# Reshaping an antibody against a LytTR domain protein

Our target is a LytTR family DNA-binding domain-containing protein from Ligilactobacillus animalis, possibly just one domain of it.

Here is its sequence: MISLNSQAGKVYAITEHGSYQIKKKLYEVAELLSPDFVKISRSEFVNLNYLDHLELTVQGTIALKLKNGTTTFVARRCVKNLKERLGI

And here is our starting binder, an antibody Fv: VH: EVKLVESGGGLVKLGGSLKLSCAASGFDFDVYGMSWVRQTPEKRLELVAAIDLFLNIIYYPDTVKGLFTISRDNAKNTLYLQMSRLKSEDTALYYCTRYSFDYEDDEEYWYWGQGTSVTVSS VL: DIVLTQSTSSLSASLGDRVTITCRASQDISNYLSWYQQRPDGTVKLLIYYASKLGSGVPSRFSGSGSGTDYSLTITNLEQEDIATYFCQQRNRLFPVTFGGGTKLEIK

The two are predicted to dock like this:
Amino acid sequence: MISLNSQAGKVYAITEHGSYQIKKKLYEVAELLSPDFVKISRSEFVNLNYLDHLELTVQGTIALKLKNGTTTFVARRCVKNLKERLGI
Amino acid sequence: EVKLVESGGGLVKLGGSLKLSCAASGFDFDVYGMSWVRQTPEKRLELVAAIDLFLNIIYYPDTVKGLFTISRDNAKNTLYLQMSRLKSEDTALYYCTRYSFDYEDDEEYWYWGQGTSVTVSS
Amino acid sequence: DIVLTQSTSSLSASLGDRVTITCRASQDISNYLSWYQQRPDGTVKLLIYYASKLGSGVPSRFSGSGSGTDYSLTITNLEQEDIATYFCQQRNRLFPVTFGGGTKLEIK
């Protein structure tokens, strides 16, 4: 599993093989995540094994690039913990 | 509640130096970008320095590059602006700001202090 | 740098009036445009962000509109507390963010 997110009130598991809806609340599913996962926003958790790199955009957002070529974004309130997990 | 309190302004002679401070509270200081914005006597607002330590970014416009130095002390939750070789055009009200937005909230808040006044006299 | 122009530097209006303040950008800023109120005591408060979204705790008589290079702030039902200077700000480019010249609003 690459990431766990909430979109329009629905919870999705993103895998190498596609997206799967989970009929549970985000916080309930998040409690079952392995230690490899980190929260990057109120609505999203990512597996650090799939992290490629971070970038600062010209608008000042923090882009998180995943190894599968997709991009998501890190909320500033999550940055401190993410940096600690990455050793940076 | 985000709170920014500037201090250190005052009257200074041409060519002099002055260090401004901004005490910050109500947020996790070391993860946000901070800046100094000044308002001239003509009421124009302009960015004079910004710092974002996440990627070690420091920005100065050409007008103050080499003259002003922005810095921050995360242990004290304090932002600084060191000003040197002051000119009459540096007379302004200096605001401390926190710039950031949260992608989830789709809100952009530049939070502003009350300002500290700098007057450069001949 | 992106230049923001507020063509009107000063406005007078009566209590209960509707006023519109404009801001033009030198290039497309993709709705990354905010409006701020600066009170006479120098305090600065966010009114509108992302061109049209209302800031937290801001009365609904404030509204923003526009896109591309042309933006406006509308205030309806003017009240005495609306005496202030109004600035637009762009953040399509963060370094540097830039500001309009301001529009001073007075109540007759």

The site takes in strand residues such as L54, L56, I62 and F73, loop residues such as R42, V58 and Q59, and a helical stretch from R76 to K83. Target residues have no prefix, while H: and L: mark the antibody's heavy and light chains, numbered sequentially along each chain.

Every structure and outcome here is a computed prediction, untested by experiment. We compare each variant with the baseline, meaning the best design so far.

## L:L94I

We begin in CDR-L3, moving the branch point of a leucine side chain. The starting design has no reliable pose on the target, so we can assign L:L94 no partner. The variant's predicted affinity decreases. Its placement is uncertain too, leaving no contacts to explain why.

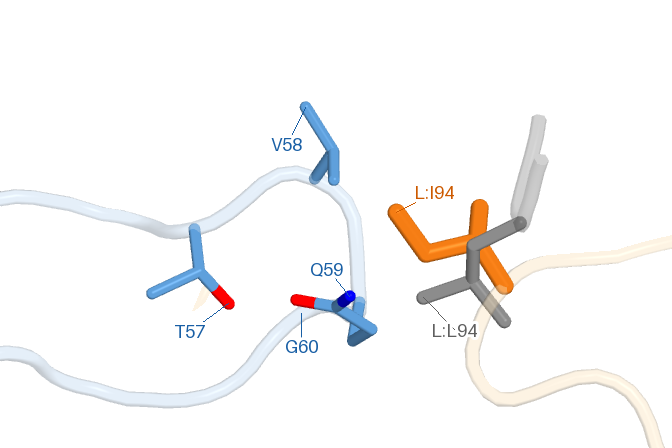
L:L94I near target V58, Q59 and G60, with the old side chain gray, the new one orange and target residues blue. These views use one predicted model apiece and draw its polar contacts as dashes; a bond that most other predictions lack is treated as absent in the text.

## H:I57P, H:D102L and H:D105T

Now a proline enters CDR-H2 and two acids leave CDR-H3, all at positions without known partners. Together, these mutations are predicted to weaken binding. No trustworthy pose emerges, though the lost charge or the proline's backbone constraint could be responsible.

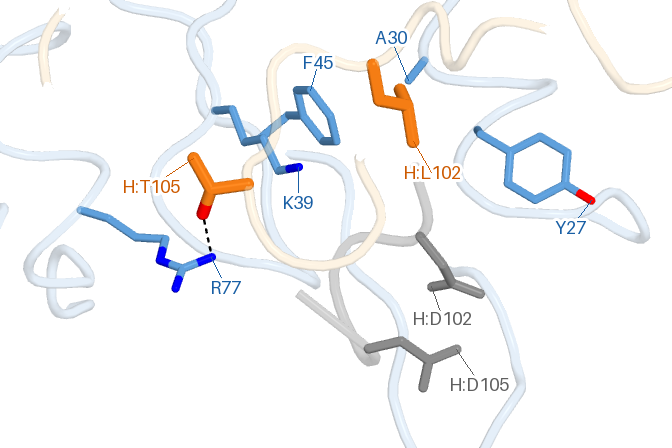
H:D102L and H:D105T with target Y27, K39, F45 and R77, the old binder overlaid on the new pose.

## H:V31I, H:F54H and H:D102P

Here we touch all three heavy-chain loops, enlarging a valine, making a ring polar and trading an acid for proline. The old residues have no defined contacts. The prediction is a regression from the baseline. Docking stays unresolved, and we cannot separate the three effects.

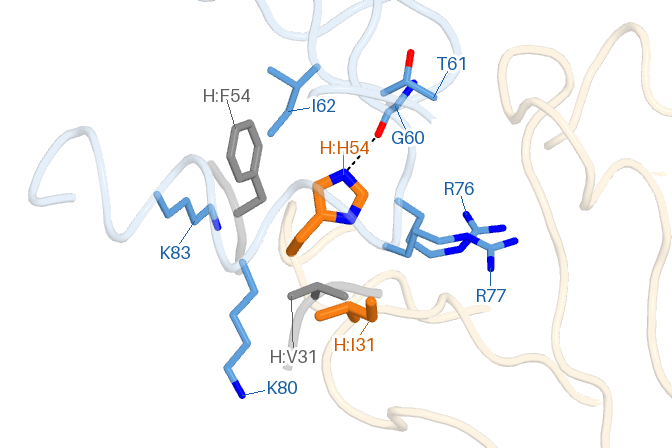
H:F54H and H:V31I with target I62, R76, K80 and K83.

## L:Y32D

In CDR-L1, a tyrosine with no established partner becomes a short acid. When this is modeled, the complex is destabilized. We have no dependable geometry, but the loss of a broad aromatic surface is a plausible cost.

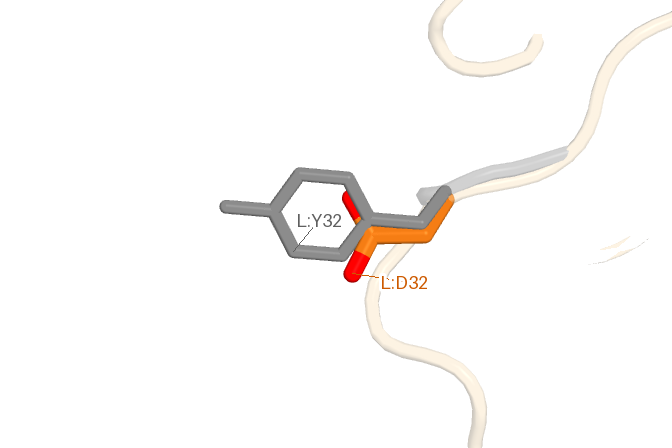
L:Y32D, with the old binder overlaid on the new pose and no target residue close enough to draw.

## H:D28S, H:D102S and H:Y103F

Next, acids in CDR-H1 and CDR-H3 become serines, and a CDR-H3 tyrosine loses its hydroxyl. Their original contacts are unknown. The predicted direction for binding is downward. The pose remains unsettled, so we can only suspect that the charges or the hydroxyl are useful.

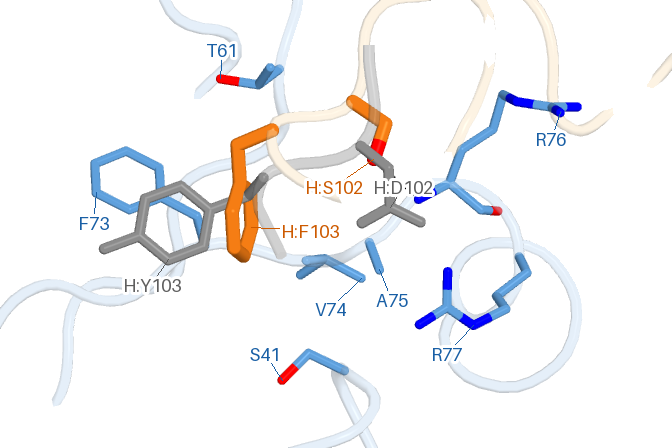
H:Y103F and H:D102S with target T61, F73, R76 and R77.

## H:Y32R

This CDR-H1 tyrosine, also without an assigned partner, becomes arginine. For the binder carrying it, predicted association is disfavored relative to the baseline. Added positive charge may suit a site rich in arginine and lysine poorly, although no firm pose backs that up.

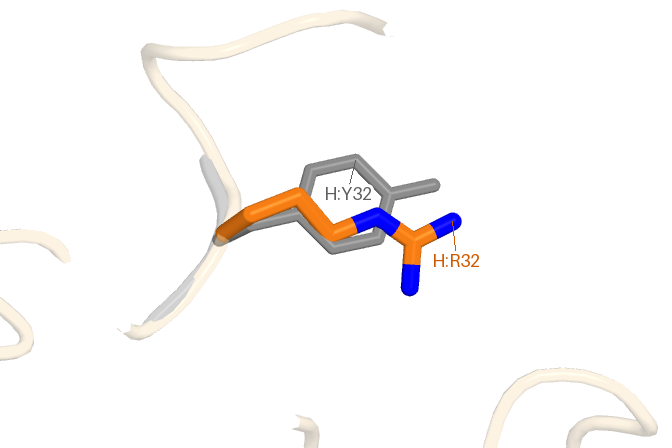
H:Y32R, with the old binder overlaid on the new pose and no target residue within drawing range.

## L:Y32F

Back at L:Y32, whose contacts are still unknown, we remove only the hydroxyl. Predicted affinity is roughly maintained, and placement stays uncertain. Set beside the aspartate, this suggests that the ring matters more than its hydroxyl. We keep the tyrosine.

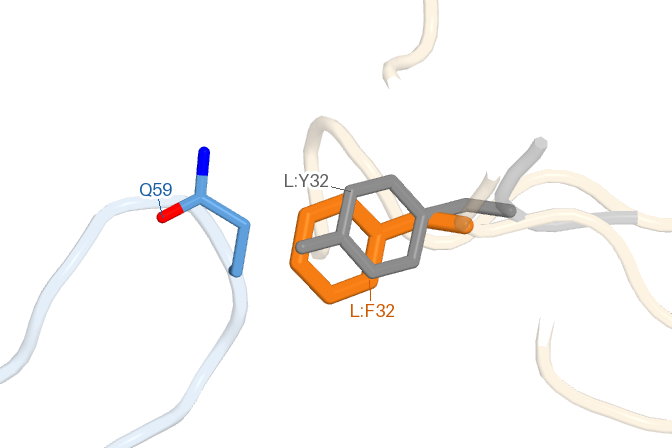
L:Y32F beside target Q59.

## H:D28Y, H:D102Q and H:D105W

Three heavy-chain aspartates, none with a defined contact, give way to larger neutral residues. In the model, this weakens binding. Again there is no reliable pose, and either added bulk or lost charge could be the cause.

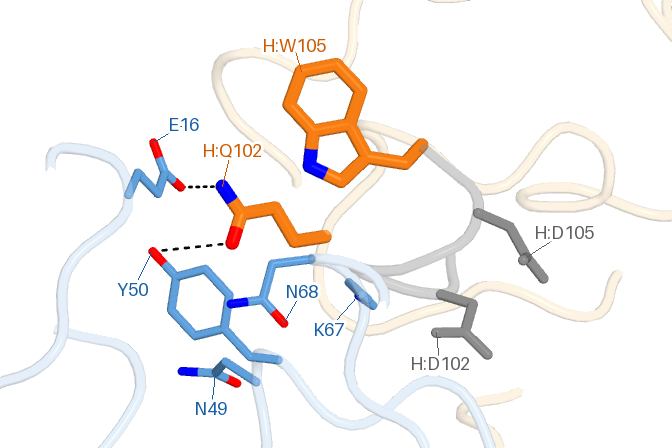
H:D102Q and H:D105W with target N49, Y50, K67 and N68, the old binder overlaid on the new pose.

## H:D30S, H:D102P and H:D105N

This variant also neutralizes three aspartates of unknown role, one in CDR-H1 and two in CDR-H3, using compact replacements. The computed result is a step back from the baseline, with docking still undetermined. Notice that every variant removing acids so far has lost ground. That hints at a need for negative charge, though each one changes H:D102 along with something else.

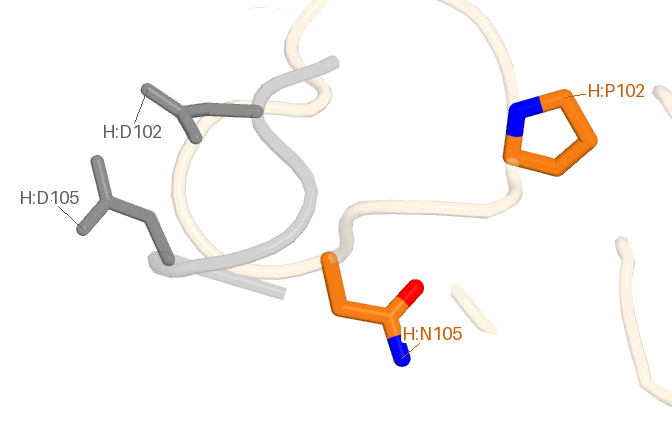
H:D102P and H:D105N, with the old binder overlaid on the new pose and no target residue near enough to show.

## H:F54G

In CDR-H2, we remove the whole side chain of a phenylalanine whose partners we do not know. The modeled complex is destabilized and has no convincing pose. Glycine may give up useful hydrophobic surface or loosen the loop.

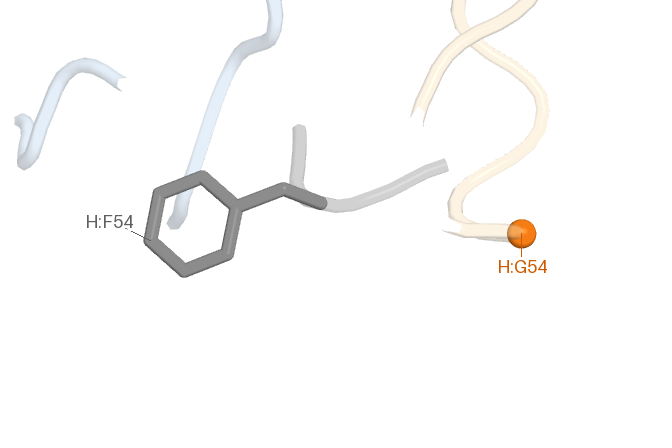
H:F54G, with the old binder overlaid on the new pose and no nearby target residue to draw.

## H:F54I, H:S100D and H:F101Y

The same phenylalanine now becomes isoleucine, while CDR-H3 gains an acid and a hydroxyl. None of the old residues has an established contact. For predicted binding, the direction is upward, and all three mutations enter the baseline.

Now we have a pose to read. H:I54 rests against I88, H:Y101 grazes Q59 and T61, and H:D100 has no persistent partner. Isoleucine may offer a hydrophobic fit that histidine and glycine lack and that phenylalanine is the wrong shape for, but the credit belongs to the trio.

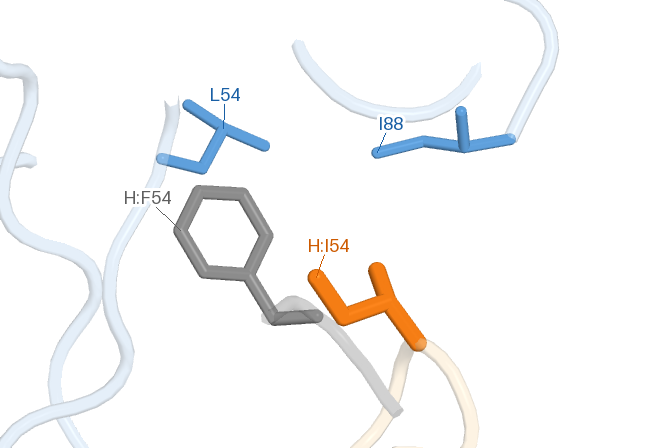
H:F54I with target L54 and I88, the old binder overlaid on the new pose.

## L:P96Q

In CDR-L3, we replace a proline that makes no lasting contact with the target. For the binder carrying glutamine, predicted association is strongly favored over the baseline, and we carry it forward.

L:Q96 makes no lasting contact either, but the interface shifts around it. H:I54 moves from I88 to V79, H:L55 meets L56, L:L94 meets V58, and H:L53 leaves I62. The effect is presumably indirect: releasing the proline may let the loops settle differently.

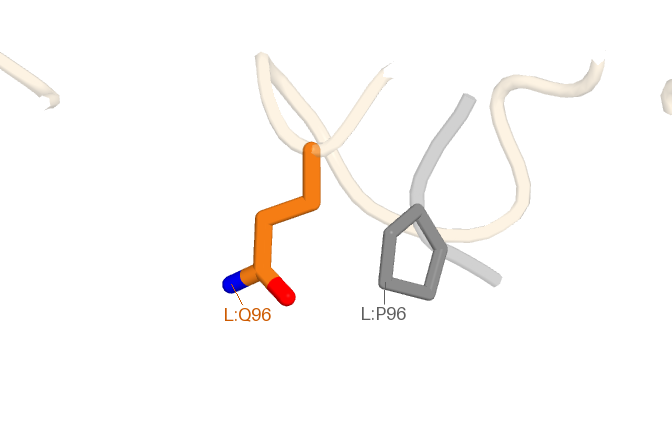
L:P96Q, with no target residue close enough to appear.

## H:Y101L

In this baseline, H:Y101 of CDR-H3 lies against Q59. We swap it for leucine, and predicted affinity decreases sharply. The model can no longer place the antibody reliably. Tyrosine's ring, its hydroxyl or both may support Q59 or the loop's own shape in a way leucine cannot.

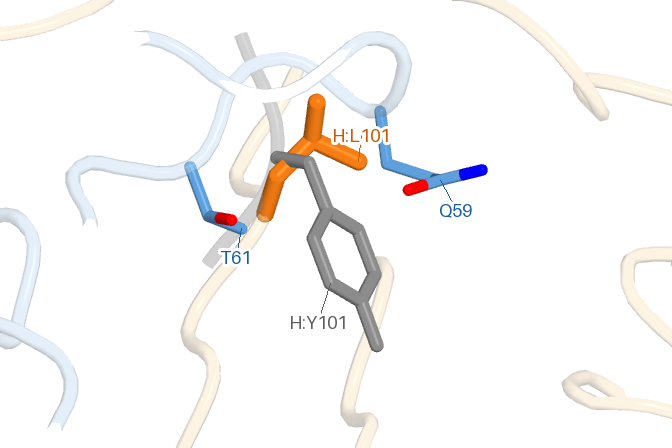
H:Y101L with target Q59 and T61.

## H:Y32A, H:D52E and H:Y103R

Here we trim H:Y32, which leans on R76, and lengthen H:D52, which touches L56. We also put arginine in place of H:Y103, which covers T61, F73, V74 and A75 and hydrogen-bonds to the F73 backbone. The set is predicted to weaken binding greatly.

H:E52 still touches L56, but H:A32 loses R76, H:R103 keeps only its packing against F73, and the H:E104 backbone loses its hydrogen bond to R42. Meanwhile, H:D100 gains a salt bridge with R76 and H:Y99 a hydrogen bond to the Q59 backbone. Those gains apparently cannot repay the lost aromatic packing, though no single mutation can be blamed.

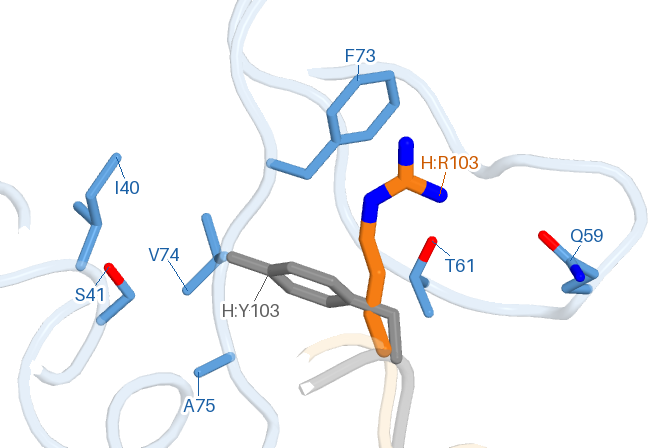
H:Y103R with target T61, F73, V74 and A75.

## H:V31R, H:Y101D and H:E104V

H:V31 sits against V79 and K80, with its backbone hydrogen-bonded to R76, and H:Y101 touches Q59. H:E104 contacts S41, R42 and A75, holding R42 through hydrogen bonds and a salt bridge. We change them to arginine, aspartate and valine, and the prediction is a large regression.

The pose dissolves. Arginine beside K80 could be repelled, valine cannot form the salt bridge, and H:Y101 again loses its ring. Any of these might contribute.

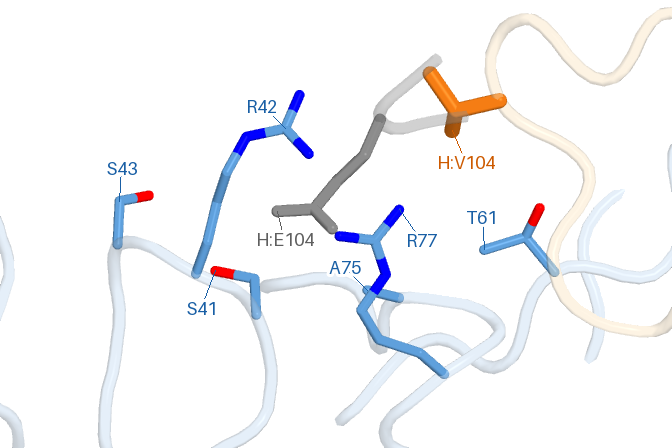
H:E104V with target S41, R42, A75 and R77, the variant overlaid on the earlier design's pose.

## H:Y32F, H:D52N and H:D102F

H:Y32 and H:D102 both rest on R76, while H:D52 touches L56. These mutations remove a hydroxyl and two negative charges. When they are modeled, the complex is severely destabilized, and its geometry becomes uncertain. Less polar surroundings for R76 are a likely cost, consistent with the earlier variants that replace H:D102.

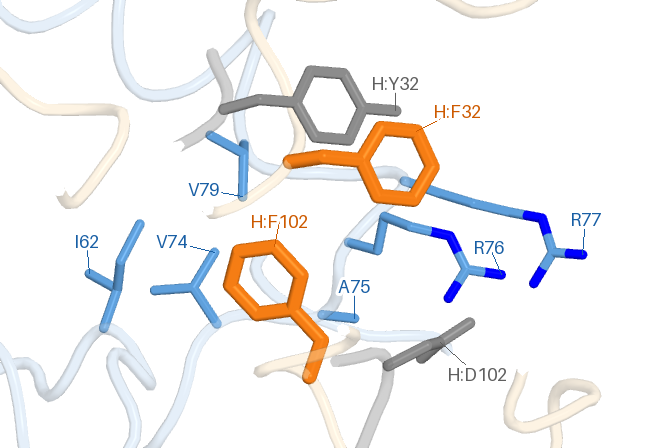
H:D102F and H:Y32F with target A75, R76, R77 and V79.

## L:N92V

In CDR-L3, an asparagine that only brushes V58 becomes valine. Predicted binding heads steeply downward.

L:V92 brushes V58 and Q59. H:L55 gains I62 and L:L94 gains a backbone hydrogen bond with V58, while H:Y99 loses its packing on Q59 and L:Y32 loses V58. These modest exchanges do not readily explain so large a drop.

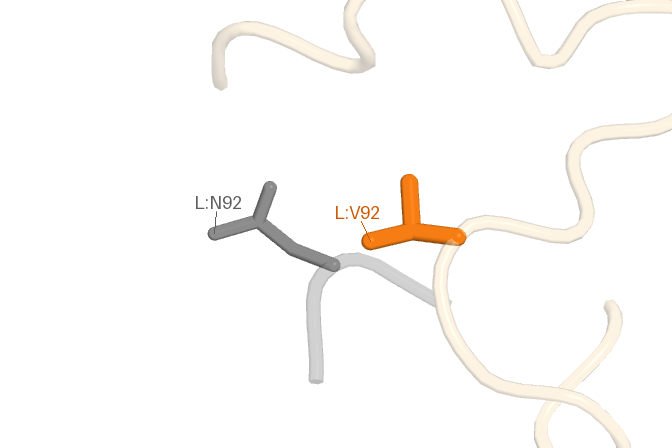
L:N92V, with no target residue close enough to be shown.

## H:L53E, L:Y32W and L:N92V

Now that same substitution, at the asparagine brushing V58, comes with two others. In CDR-H2, H:L53, whose backbone hydrogen-bonds to K83, becomes glutamate. L:Y32, which lies against V58 and Q59, becomes tryptophan. For this binder, predicted association is favored over the baseline, and we keep all three.

H:E53 retains the backbone bond, packs against I62 and forms a salt bridge with R76. L:W32 rests on Q59, and L:V92 again brushes V58 and Q59. H:I54 trades V79 for L54 and I88, H:L55 leaves L56, and H:Y99 exchanges packing on Q59 for a hydrogen bond to its backbone.

The new salt bridge is an attractive explanation, but we cannot separate it from the larger ring. Since L:N92V fares so badly alone, its companions either outweigh it or change its setting.

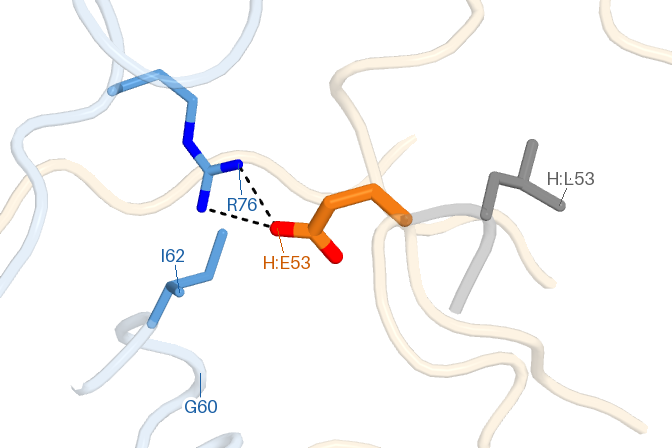
H:L53E with target G60, I62 and R76.

## What this target wants

That variant is our best overall, carrying H:L53E, H:F54I, H:S100D, H:F101Y, L:Y32W, L:N92V and L:P96Q. It is predicted to bind far better than the start, with moderate confidence in the interface.

Here is its sequence: VH: EVKLVESGGGLVKLGGSLKLSCAASGFDFDVYGMSWVRQTPEKRLELVAAIDEILNIIYYPDTVKGLFTISRDNAKNTLYLQMSRLKSEDTALYYCTRYDYDYEDDEEYWYWGQGTSVTVSS VL: DIVLTQSTSSLSASLGDRVTITCRASQDISNWLSWYQQRPDGTVKLLIYYASKLGSGVPSRFSGSGSGTDYSLTITNLEQEDIATYFCQQRVRLFQVTFGGGTKLEIK

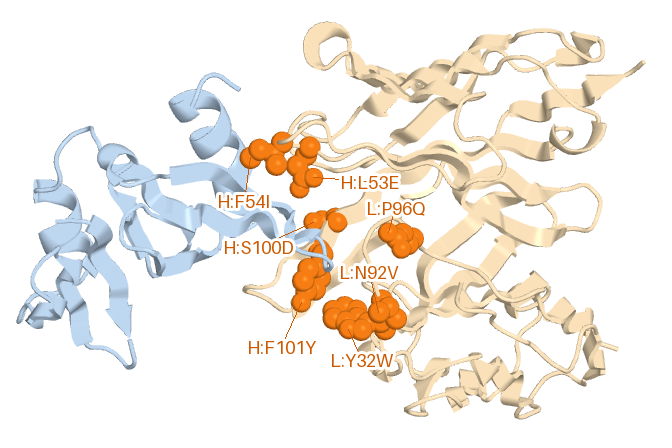
The whole final complex, with the target pale blue, the binder pale orange and side chains that differ from the start as orange spheres.

First, the predictions favor acids facing the target's basic residues. H:D28 and H:D30 pair with K80, and H:E53 and H:D100 with R76. H:D102 pairs with R77, while H:E104 and H:D105 each reach both R42 and R77.

Second, they favor aliphatic side chains on the hydrophobic patches. H:I54 packs against L54, I62, K83 and I88, H:L55 against L54 and E55, H:I57 against L56, and H:V31 against V79 and K80.

Third, they favor aromatic residues at H:Y103, over T61 and F73 to A75, at H:Y32, against R76, and at L:W32, against Q59. Tyrosine is also strongly preferred to leucine at H:Y101. The target's V58 to G60 loop offers backbone hydrogen bonds, taken up by H:Y99, L:R91 and L:L94. Away from direct contact, L:Q96 does far better than proline.

The predictions argue against stripping the heavy chain's acids, placing arginine in CDR-H1, giving up those aromatic rings or introducing L:N92V by itself. Much of that evidence comes from grouped mutations, so the overall chemical pattern is firmer than the value of most individual residues.